# Side-chain replacements in a minibinder against a cytoplasmic protein

The target is a cytoplasmic protein, or possibly one domain of it: MQTFMPYPDFRESALVLDRRRLGKQRVEALQVLRGLIVPGYGWRRHPAVRMWTGYEEALVRYGLEVCRVWRERGHQDSCAATLVADLAGVRPGAPVRGQRELAEAGELPPWLGDEALHRSHRSALVRKDPEVYGEVFPGEPGDLPYVWPPSDRDPGAAAG

The starting binder has 63 residues: MTEEDKELLEEFKEIKELYEEDDDPGMFDSWKDAVEILVENYGKKTSMTSKEFIDILEEEENQ

In silico complex, binder last:
């Protein structure tokens, strides 16, 4: 499982997700964050976790936008407060900036805006539910492989 | 069980269903792990442990 981003804008990506993808995506953003910040958490080495290395604030902002859309659709959500609390455990006192502010600060992952990545995520959504996502992404194939880009802040990638 | 606990229970039931409906069981295939994470950080606002929530949800499924 991964952080679905059919578009580079986090809120636009969340707005197109159906109930099942959106609802689970809240929790998965939290589990990816734990993979980055909790020693011994089981999925630390997975590429879907590693692509966010050094961009934990951006991941939390992504999760907060997903949780916001979930609440706008009338659902209860505990994940937003948990994301903020977990980030605060490693970055005390810092607010979680909005996506535009993160872009201005150079704190968004460099793979945001890579069309190959975003298209691979649209294709994955079409594959998961062709009736819903075939209408949302007309003409997108359902069979493209996931793109898992490296993070430029992952020392394992640099060490090579 | 408090009203906050009932709201959490409904949220956790929905999380359980979302994980069980996912046909891509990849690395994050445990709704129980999700409940444990959320209860840990919700802490003082709930009178119940993650085990108590999980036991209720499993009992409802088996009833």
């Amino acid at each position: 499982m991964q952080t679905f981003m059919p578009y580079p804008d986090f809120r636009e990506s969340a707005l197109v997700l159906d109930r099942r993808r959106l609802g689970k995506q809240r929790v998965e953003a939290l589990q990816v964050l734990r993979g980055l910040i909790v020693p011994g958490y089981g999925w630390r080495r997975h590429p879907a976790v590693r692509m966010w290395t050094g961009y934990e604030e951006a991941l939390v902002r992504y999760g907060l936008e997903v949780c916001r859309v979930w609440r706008e659709r009338g659902h209860q959500d505990s994940c937003a407060a948990t994301l903020v609390a977990d980030l605060a455990g490693v970055r005390p006192g810092a607010p979680v900036r909005g996506q535009r502010e993160l872009a201005e600060a150079g704190e968004l992952p460099p793979w945001l805006g890579d069309e190959a990545l975003h298209r691979s995520h649209r294709s994955a959504l079409v594959r998961k539910d062709p009736e819903v996502y075939g209408e949302v992404f007309p003409g997108e194939p359902g069979d493209l492989p996931y793109v898992w880009p490296p993070s430029d802040r992952d020392p394992g990638a640099a060490a090579g | 069980m408090t009203e906050e606990d009932k709201e959490l229970l409904e949220e956790f039931k929905e999380i359980k269903e979302l994980y069980e409906e996912d046909d891509d069981p990849g690395m994050f295939d445990s709704w129980k792990d999700a409940v444990e994470i959320l209860v840990e950080n919700y802490g003082k606002k709930t009178s119940m442990t993650s085990k108590e929530f999980i036991d209720i949800l499993e009992e409802e499924e088996n009833q």

The largely helical target site includes a basic patch (R19, R20, R21, K24), nonpolar V27 and L30, and a region around Q31 and W43. The binder meets it with helix 1, helix 2 and their connecting loop. All structures and binding changes here are computed predictions rather than observations. Each variant is compared with its parent, the best design up to that point.

## 1. L18W, Y19D, L38H

Together, L18W, Y19D and L38H are predicted to diminish binding sharply. In the parent, these positions touch target R20, V27 and L30, respectively, among other residues. The variant cannot be placed reliably, so any harm from added bulk or polarity cannot be traced to one replacement.

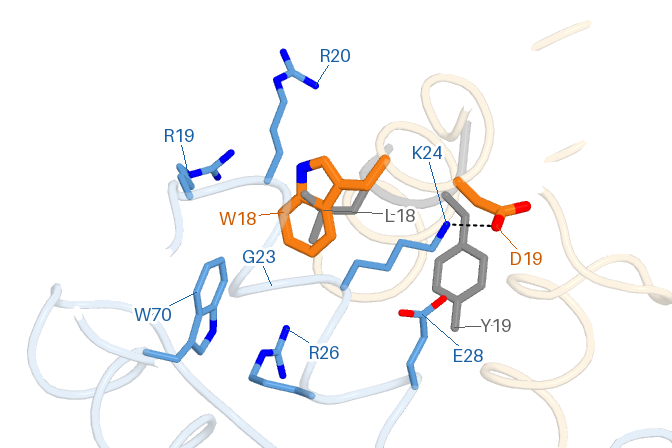
L18W and Y19D near target R20, G23 and K24, with old side chains gray, new ones orange and target residues blue. The close-ups each come from a single predicted structure, whose polar contacts are dashed; a bond that most other predictions lack is treated as absent in the text.

## 2. D24E, S30T, I37Y

The D24E, S30T, I37Y variant greatly underperforms in silico. Binder D24 in the loop and S30 in helix 2 only graze the target, while I37 rests against target L30 and R34. Tyrosine may be too large there, but no dependable binding geometry emerges to confirm this.

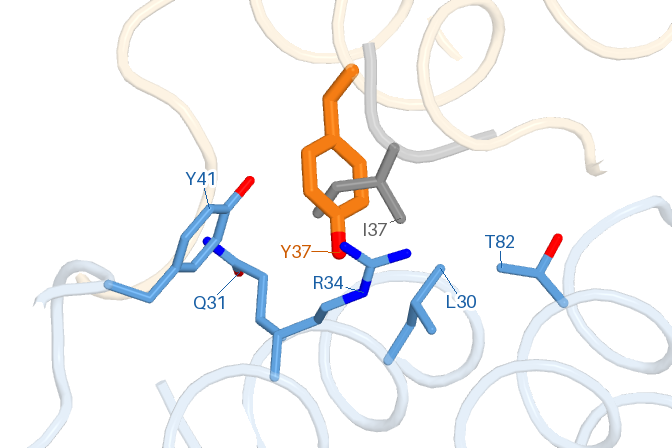
I37Y beside target L30, Q31 and R34.

## 3. Y19F

Y19F leaves predicted binding about unchanged, and the parent stays. The ring, on helix 1, still lies against target K24 and V27, but removing its hydroxyl removes a hydrogen bond to Q31. New bonds from binder D22 to target R21 and K24 may compensate.

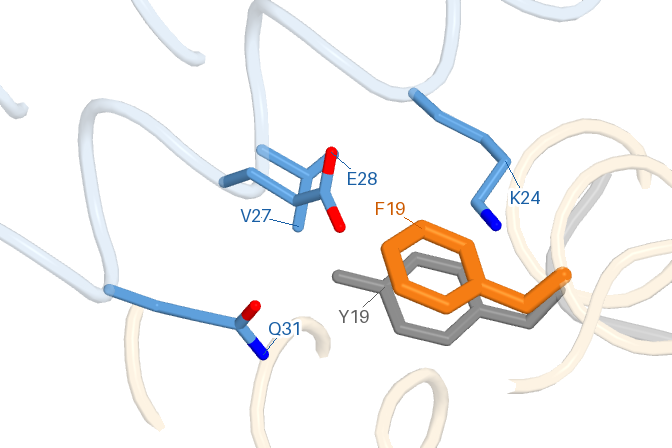
Y19F with target K24, V27 and Q31.

## 4. S30A

S30A is predicted to boost binding and is carried forward. Where serine only brushes target Q31, alanine has a backbone hydrogen bond with it and contacts target W43. The binder shifts, bringing its L18 and E21 to target R21 and taking its E11 away from the like-charged target D77. The gain may come from this repositioning, perhaps helped by alanine's preference for helices.

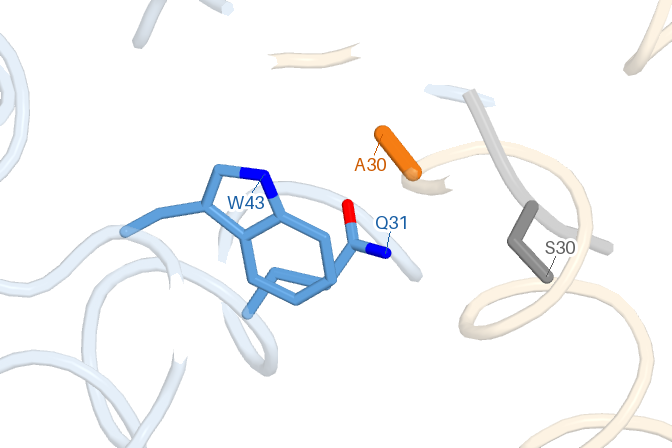
S30A next to target Q31 and W43.

## 5. L18A, I37P, N41M

Combining L18A, I37P and N41M is far inferior by the score. Binder L18 normally meets the basic patch, I37 covers target V27 and L30, and N41 hydrogen-bonds to target T82. Proline could disrupt helix 2, although the variant's uncertain placement leaves the cause open.

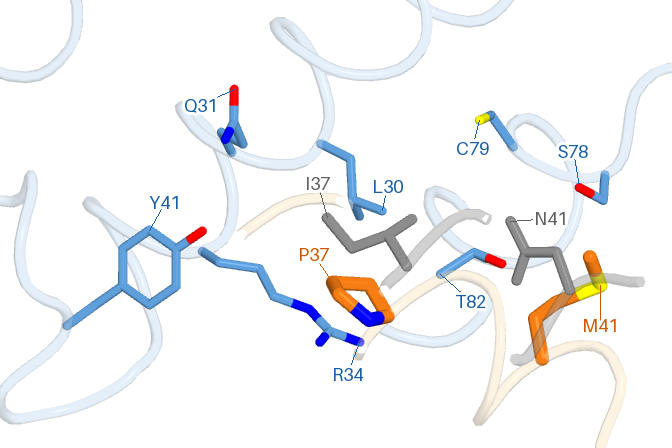
I37P and N41M near target L30, S78 and T82.

## 6. I37F

I37F underperforms the parent in silico. The ring keeps target L30 but trades V27 for Q31 and R34. The binder also moves, separating its L18 from target R21 and K24, which suggests that the larger side chain fits the parent's arrangement poorly.

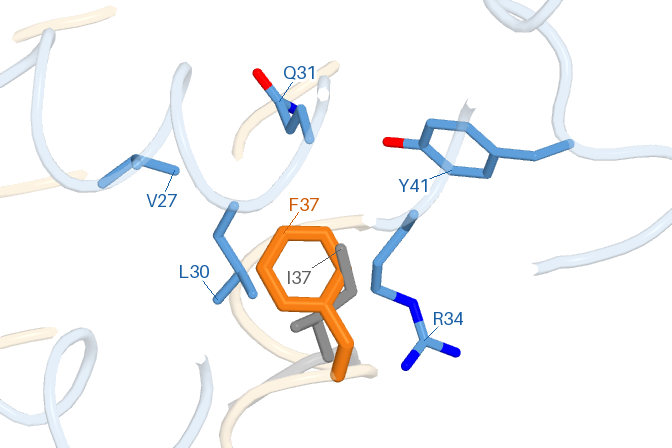
I37F with target V27, L30, Q31 and R34, the old binder overlaid on the new pose.

## 7. A34I

A34I, in helix 2, is predicted to diminish binding. Isoleucine retains target V27 and adds Q31, but the binder shifts and its L18 and E21 lose target R21. A small residue here probably lets the helix sit closer.

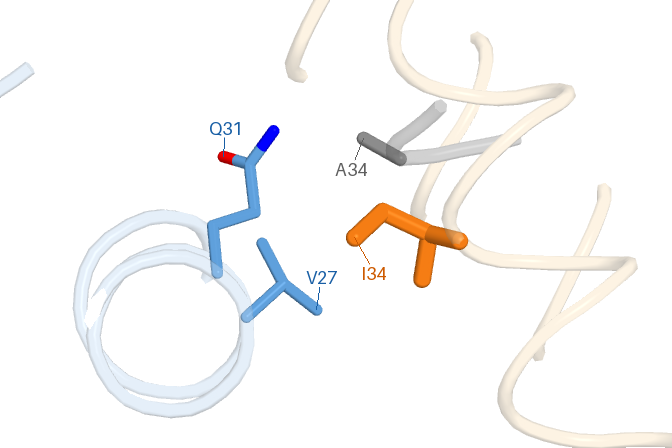
A34I against target V27 and Q31.

## 8. L18R, I37R, L38I

With L18R, I37R and L38I, the design is far inferior by the score. Arginines replace side chains that face the basic patch and the nonpolar target V27 and L30, while binder L38 also touches V27. Repulsion and charge burial are plausible, but the modelled complex is too uncertain to show either.

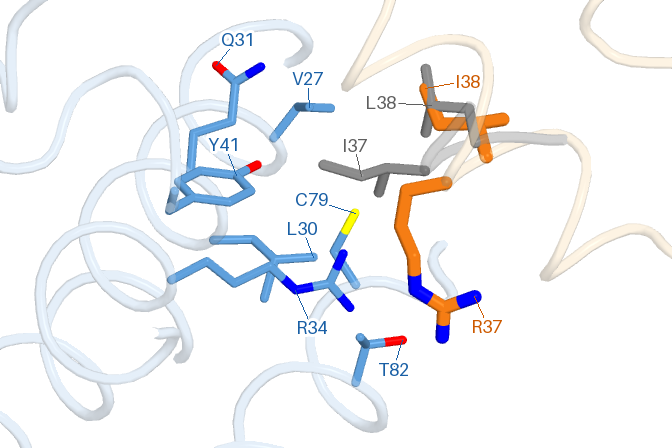
I37R and L38I near target V27, L30 and R34, the variant overlaid on the earlier pose.

## 9. E14R, Y19D, A34R

E14R, Y19D and A34R are jointly predicted to diminish binding greatly. They reverse the charge paired with target R19, remove the ring lying on target K24, and put a long cation where alanine meets target V27. Any of these could explain why no credible pose is found.

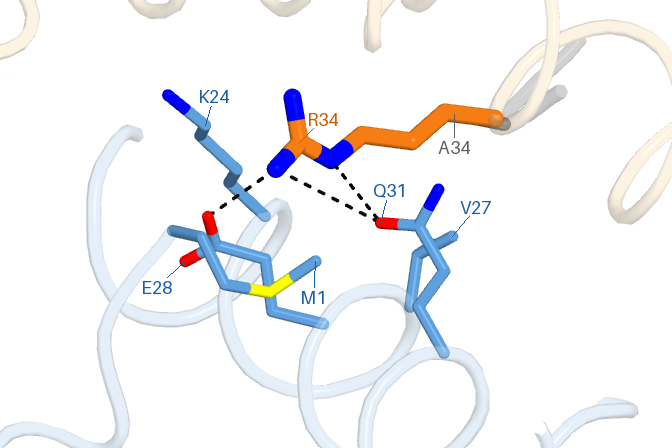
A34R among target K24, V27, E28 and Q31.

## 10. L18S

By the score, L18S is inferior. Leucine spans target R20, R21 and K24, whereas serine reaches only K24. A backbone hydrogen bond there and new salt bridges to target R20 apparently do not make up for leucine's packing against these long side chains.

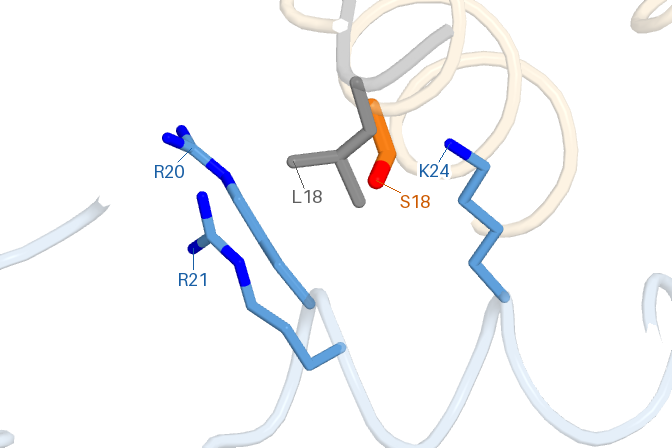
L18S facing target R20, R21 and K24.

## 11. G26P, A30S, N41D

The variant carrying G26P, A30S and N41D underperforms in silico. Binder loop position 26 remains peripheral, and positions 30 and 41 keep their contacts, so local interactions do not explain the result. Elsewhere, binder D24 loses hydrogen bonds to target M1 and H46, which may contribute.

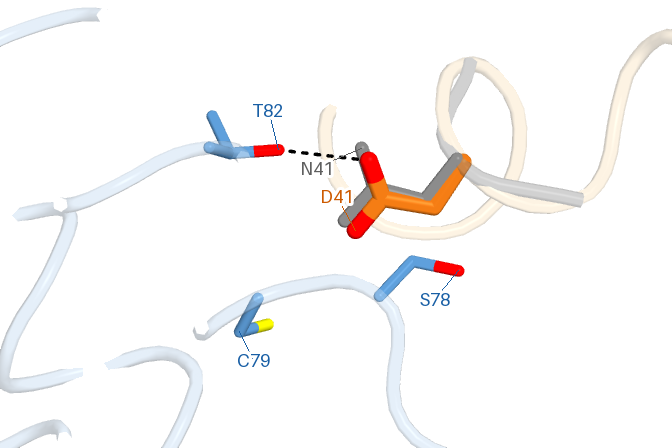
N41D beside target S78, C79 and T82.

## 12. E11L, L18I, D29T

Introducing E11L, L18I and D29T is predicted to diminish binding substantially. Leucine cannot form the salt bridge that binder E11 makes with target R26, and isoleucine changes the shape offered to the basic patch. Binder D29 scarcely reaches target W43. The variant has no reliable pose, and the effects cannot be separated.

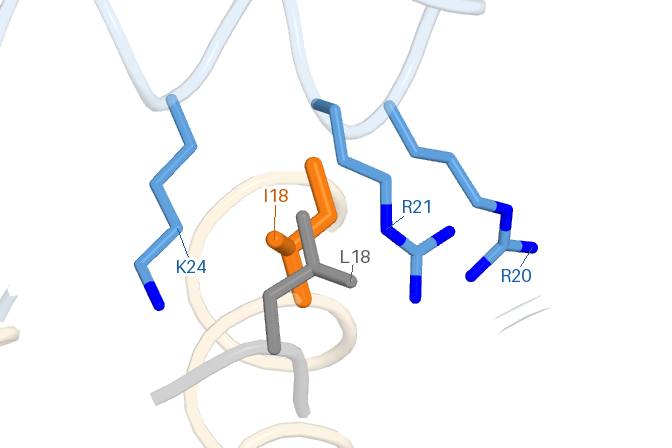
L18I with target R20, R21 and K24.

## 13. L18V

L18V is inferior to the parent by the score. Valine holds target R20 and K24 but misses R21. Taken with L18S, this suggests that the position needs leucine's reach and that nonpolar character alone is insufficient.

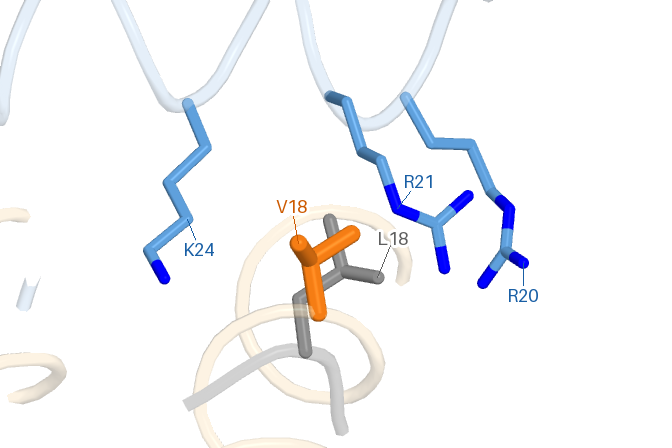
L18V alongside target R20, R21 and K24.

## 14. E14D, P25E, E36K

The E14D, P25E, E36K variant outperforms in silico and becomes the parent. Binder D14 keeps the salt bridge to target R19 and adds one to R20, which binder E17 now also engages. Binder positions 25 and 36 make no persistent target contact before or after. Better charge pairing is a plausible cause, but no variant isolates E14D.

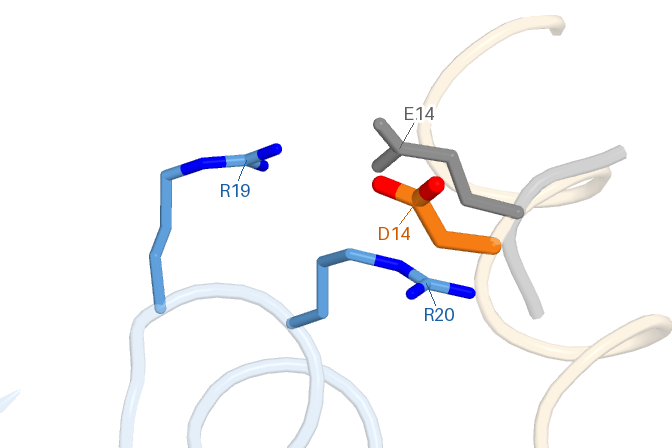
E14D next to target R19 and R20.

## 15. Y19F, N41S, I56F

Y19F, N41S and I56F together are predicted to diminish binding. Binder F19 lacks the hydrogen bond to target Q31, S41 preserves the one to target T82, and position 56 in helix 3 stays off the interface. The missing hydroxyl is a candidate cause, unproven by this combination.

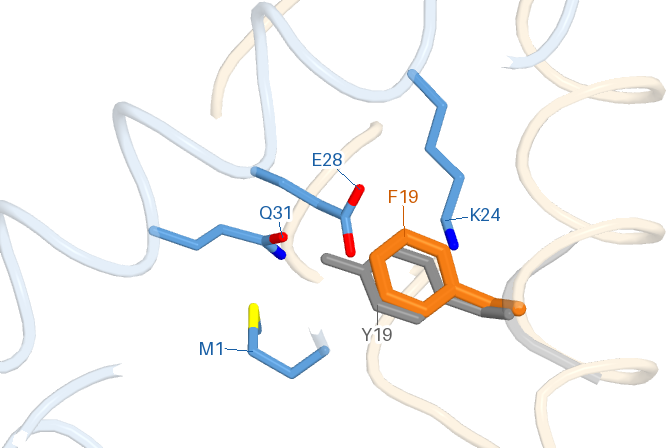
Y19F near target K24, E28 and Q31.

## 16. S47G

S47G underperforms by a wide margin in silico. Neither residue at this binder loop position has lasting target contact, yet the pose changes: binder D14 loses target R20, and binder E11 returns toward target D77. Glycine's flexibility may loosen the fold that positions the helices.

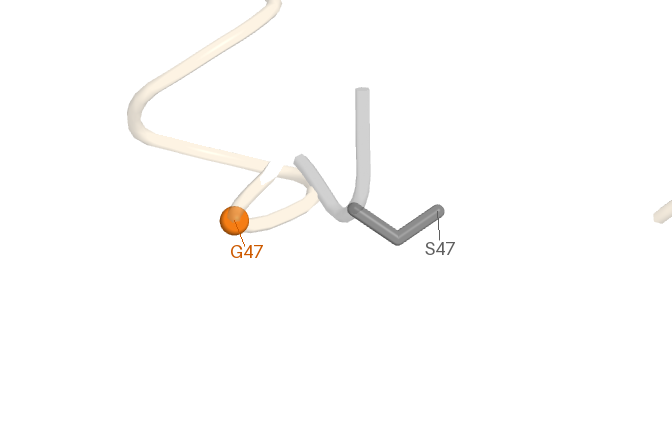
S47G, with the old binder overlaid on the new pose and no target residue near enough to draw.

## 17. Y19F

On this parent, Y19F alone is inferior by the score. Contact with target K24 and E28 persists, and only the hydrogen bond to Q31 disappears. Unlike in variant 3, no new contacts arise, so the hydroxyl's value seems to depend on the surrounding interface.

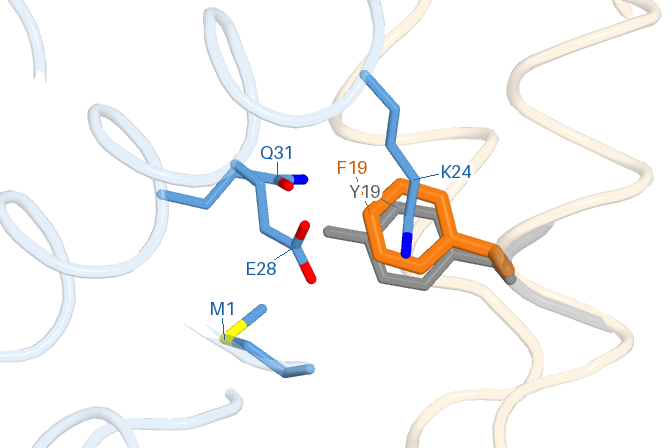
Y19F among target M1, K24, E28 and Q31.

## 18. L38I

L38I is predicted to diminish binding steeply. Both isomers touch target V27, but binder A34 loses that residue and binder M27 loses target H46. Branching nearer the backbone may disturb the seating of helix 2, though these modest changes do not fully explain so large a drop.

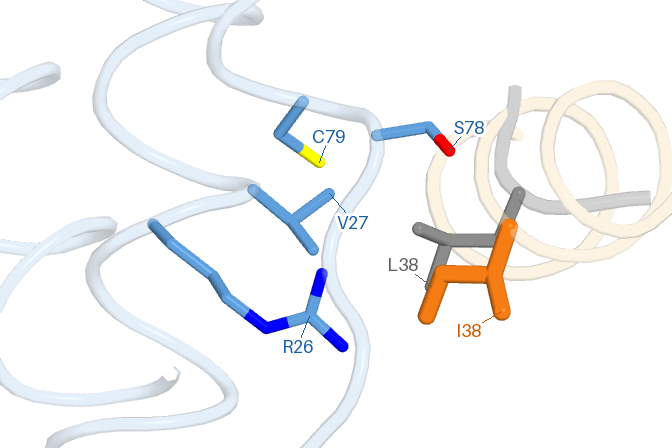
L38I near target R26, V27, S78 and C79.

## What the predictions favor

The best design is variant 14, which carries E14D, P25E, S30A and E36K and is far superior to the start by the score: MTEEDKELLEEFKDIKELYEEDDDEGMFDAWKDAVKILVENYGKKTSMTSKEFIDILEEEENQ

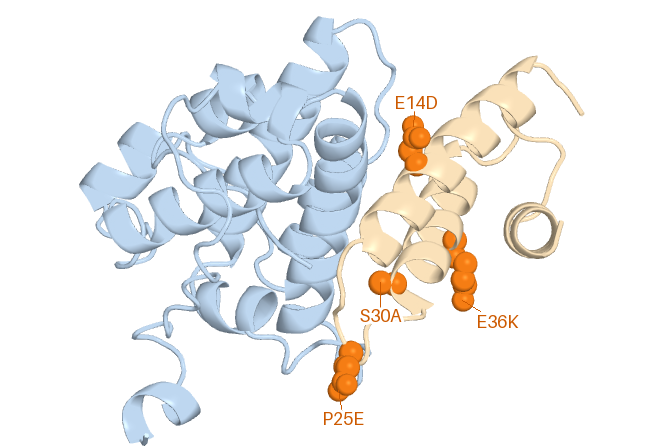
The final complex, with the target pale blue, the binder pale orange and side chains that differ from the start as orange spheres.

On binder helix 1, the predictions favor acidic residues around a nonpolar center. Binder E11, D14, E17 and E21 pair with the target's arginines, and D22 in the loop pairs with target K24 and K128. Binder position 18 does best as leucine, spanning the basic patch, and position 19 as tyrosine, bonding to target Q31. In the loop, binder D24 and M27 engage target M1 and H46.

On helix 2, the models prefer small alanines at 30 and 34, facing target W43 and V27, and aliphatic I37 and L38 over the target's nonpolar surface. Polar binder residues flank them, with D33 bonding to target Q31 and Y41, and N41 to target T82.

The predictions disfavor shortening binder L18, enlarging A34 or I37, exchanging L38 for its isomer and, in the final interface, removing the Y19 hydroxyl. Arginines facing the basic patch also fare poorly, though they appear only in combinations. Glycine at binder position 47 is disfavored as well, even though it lies outside the interface.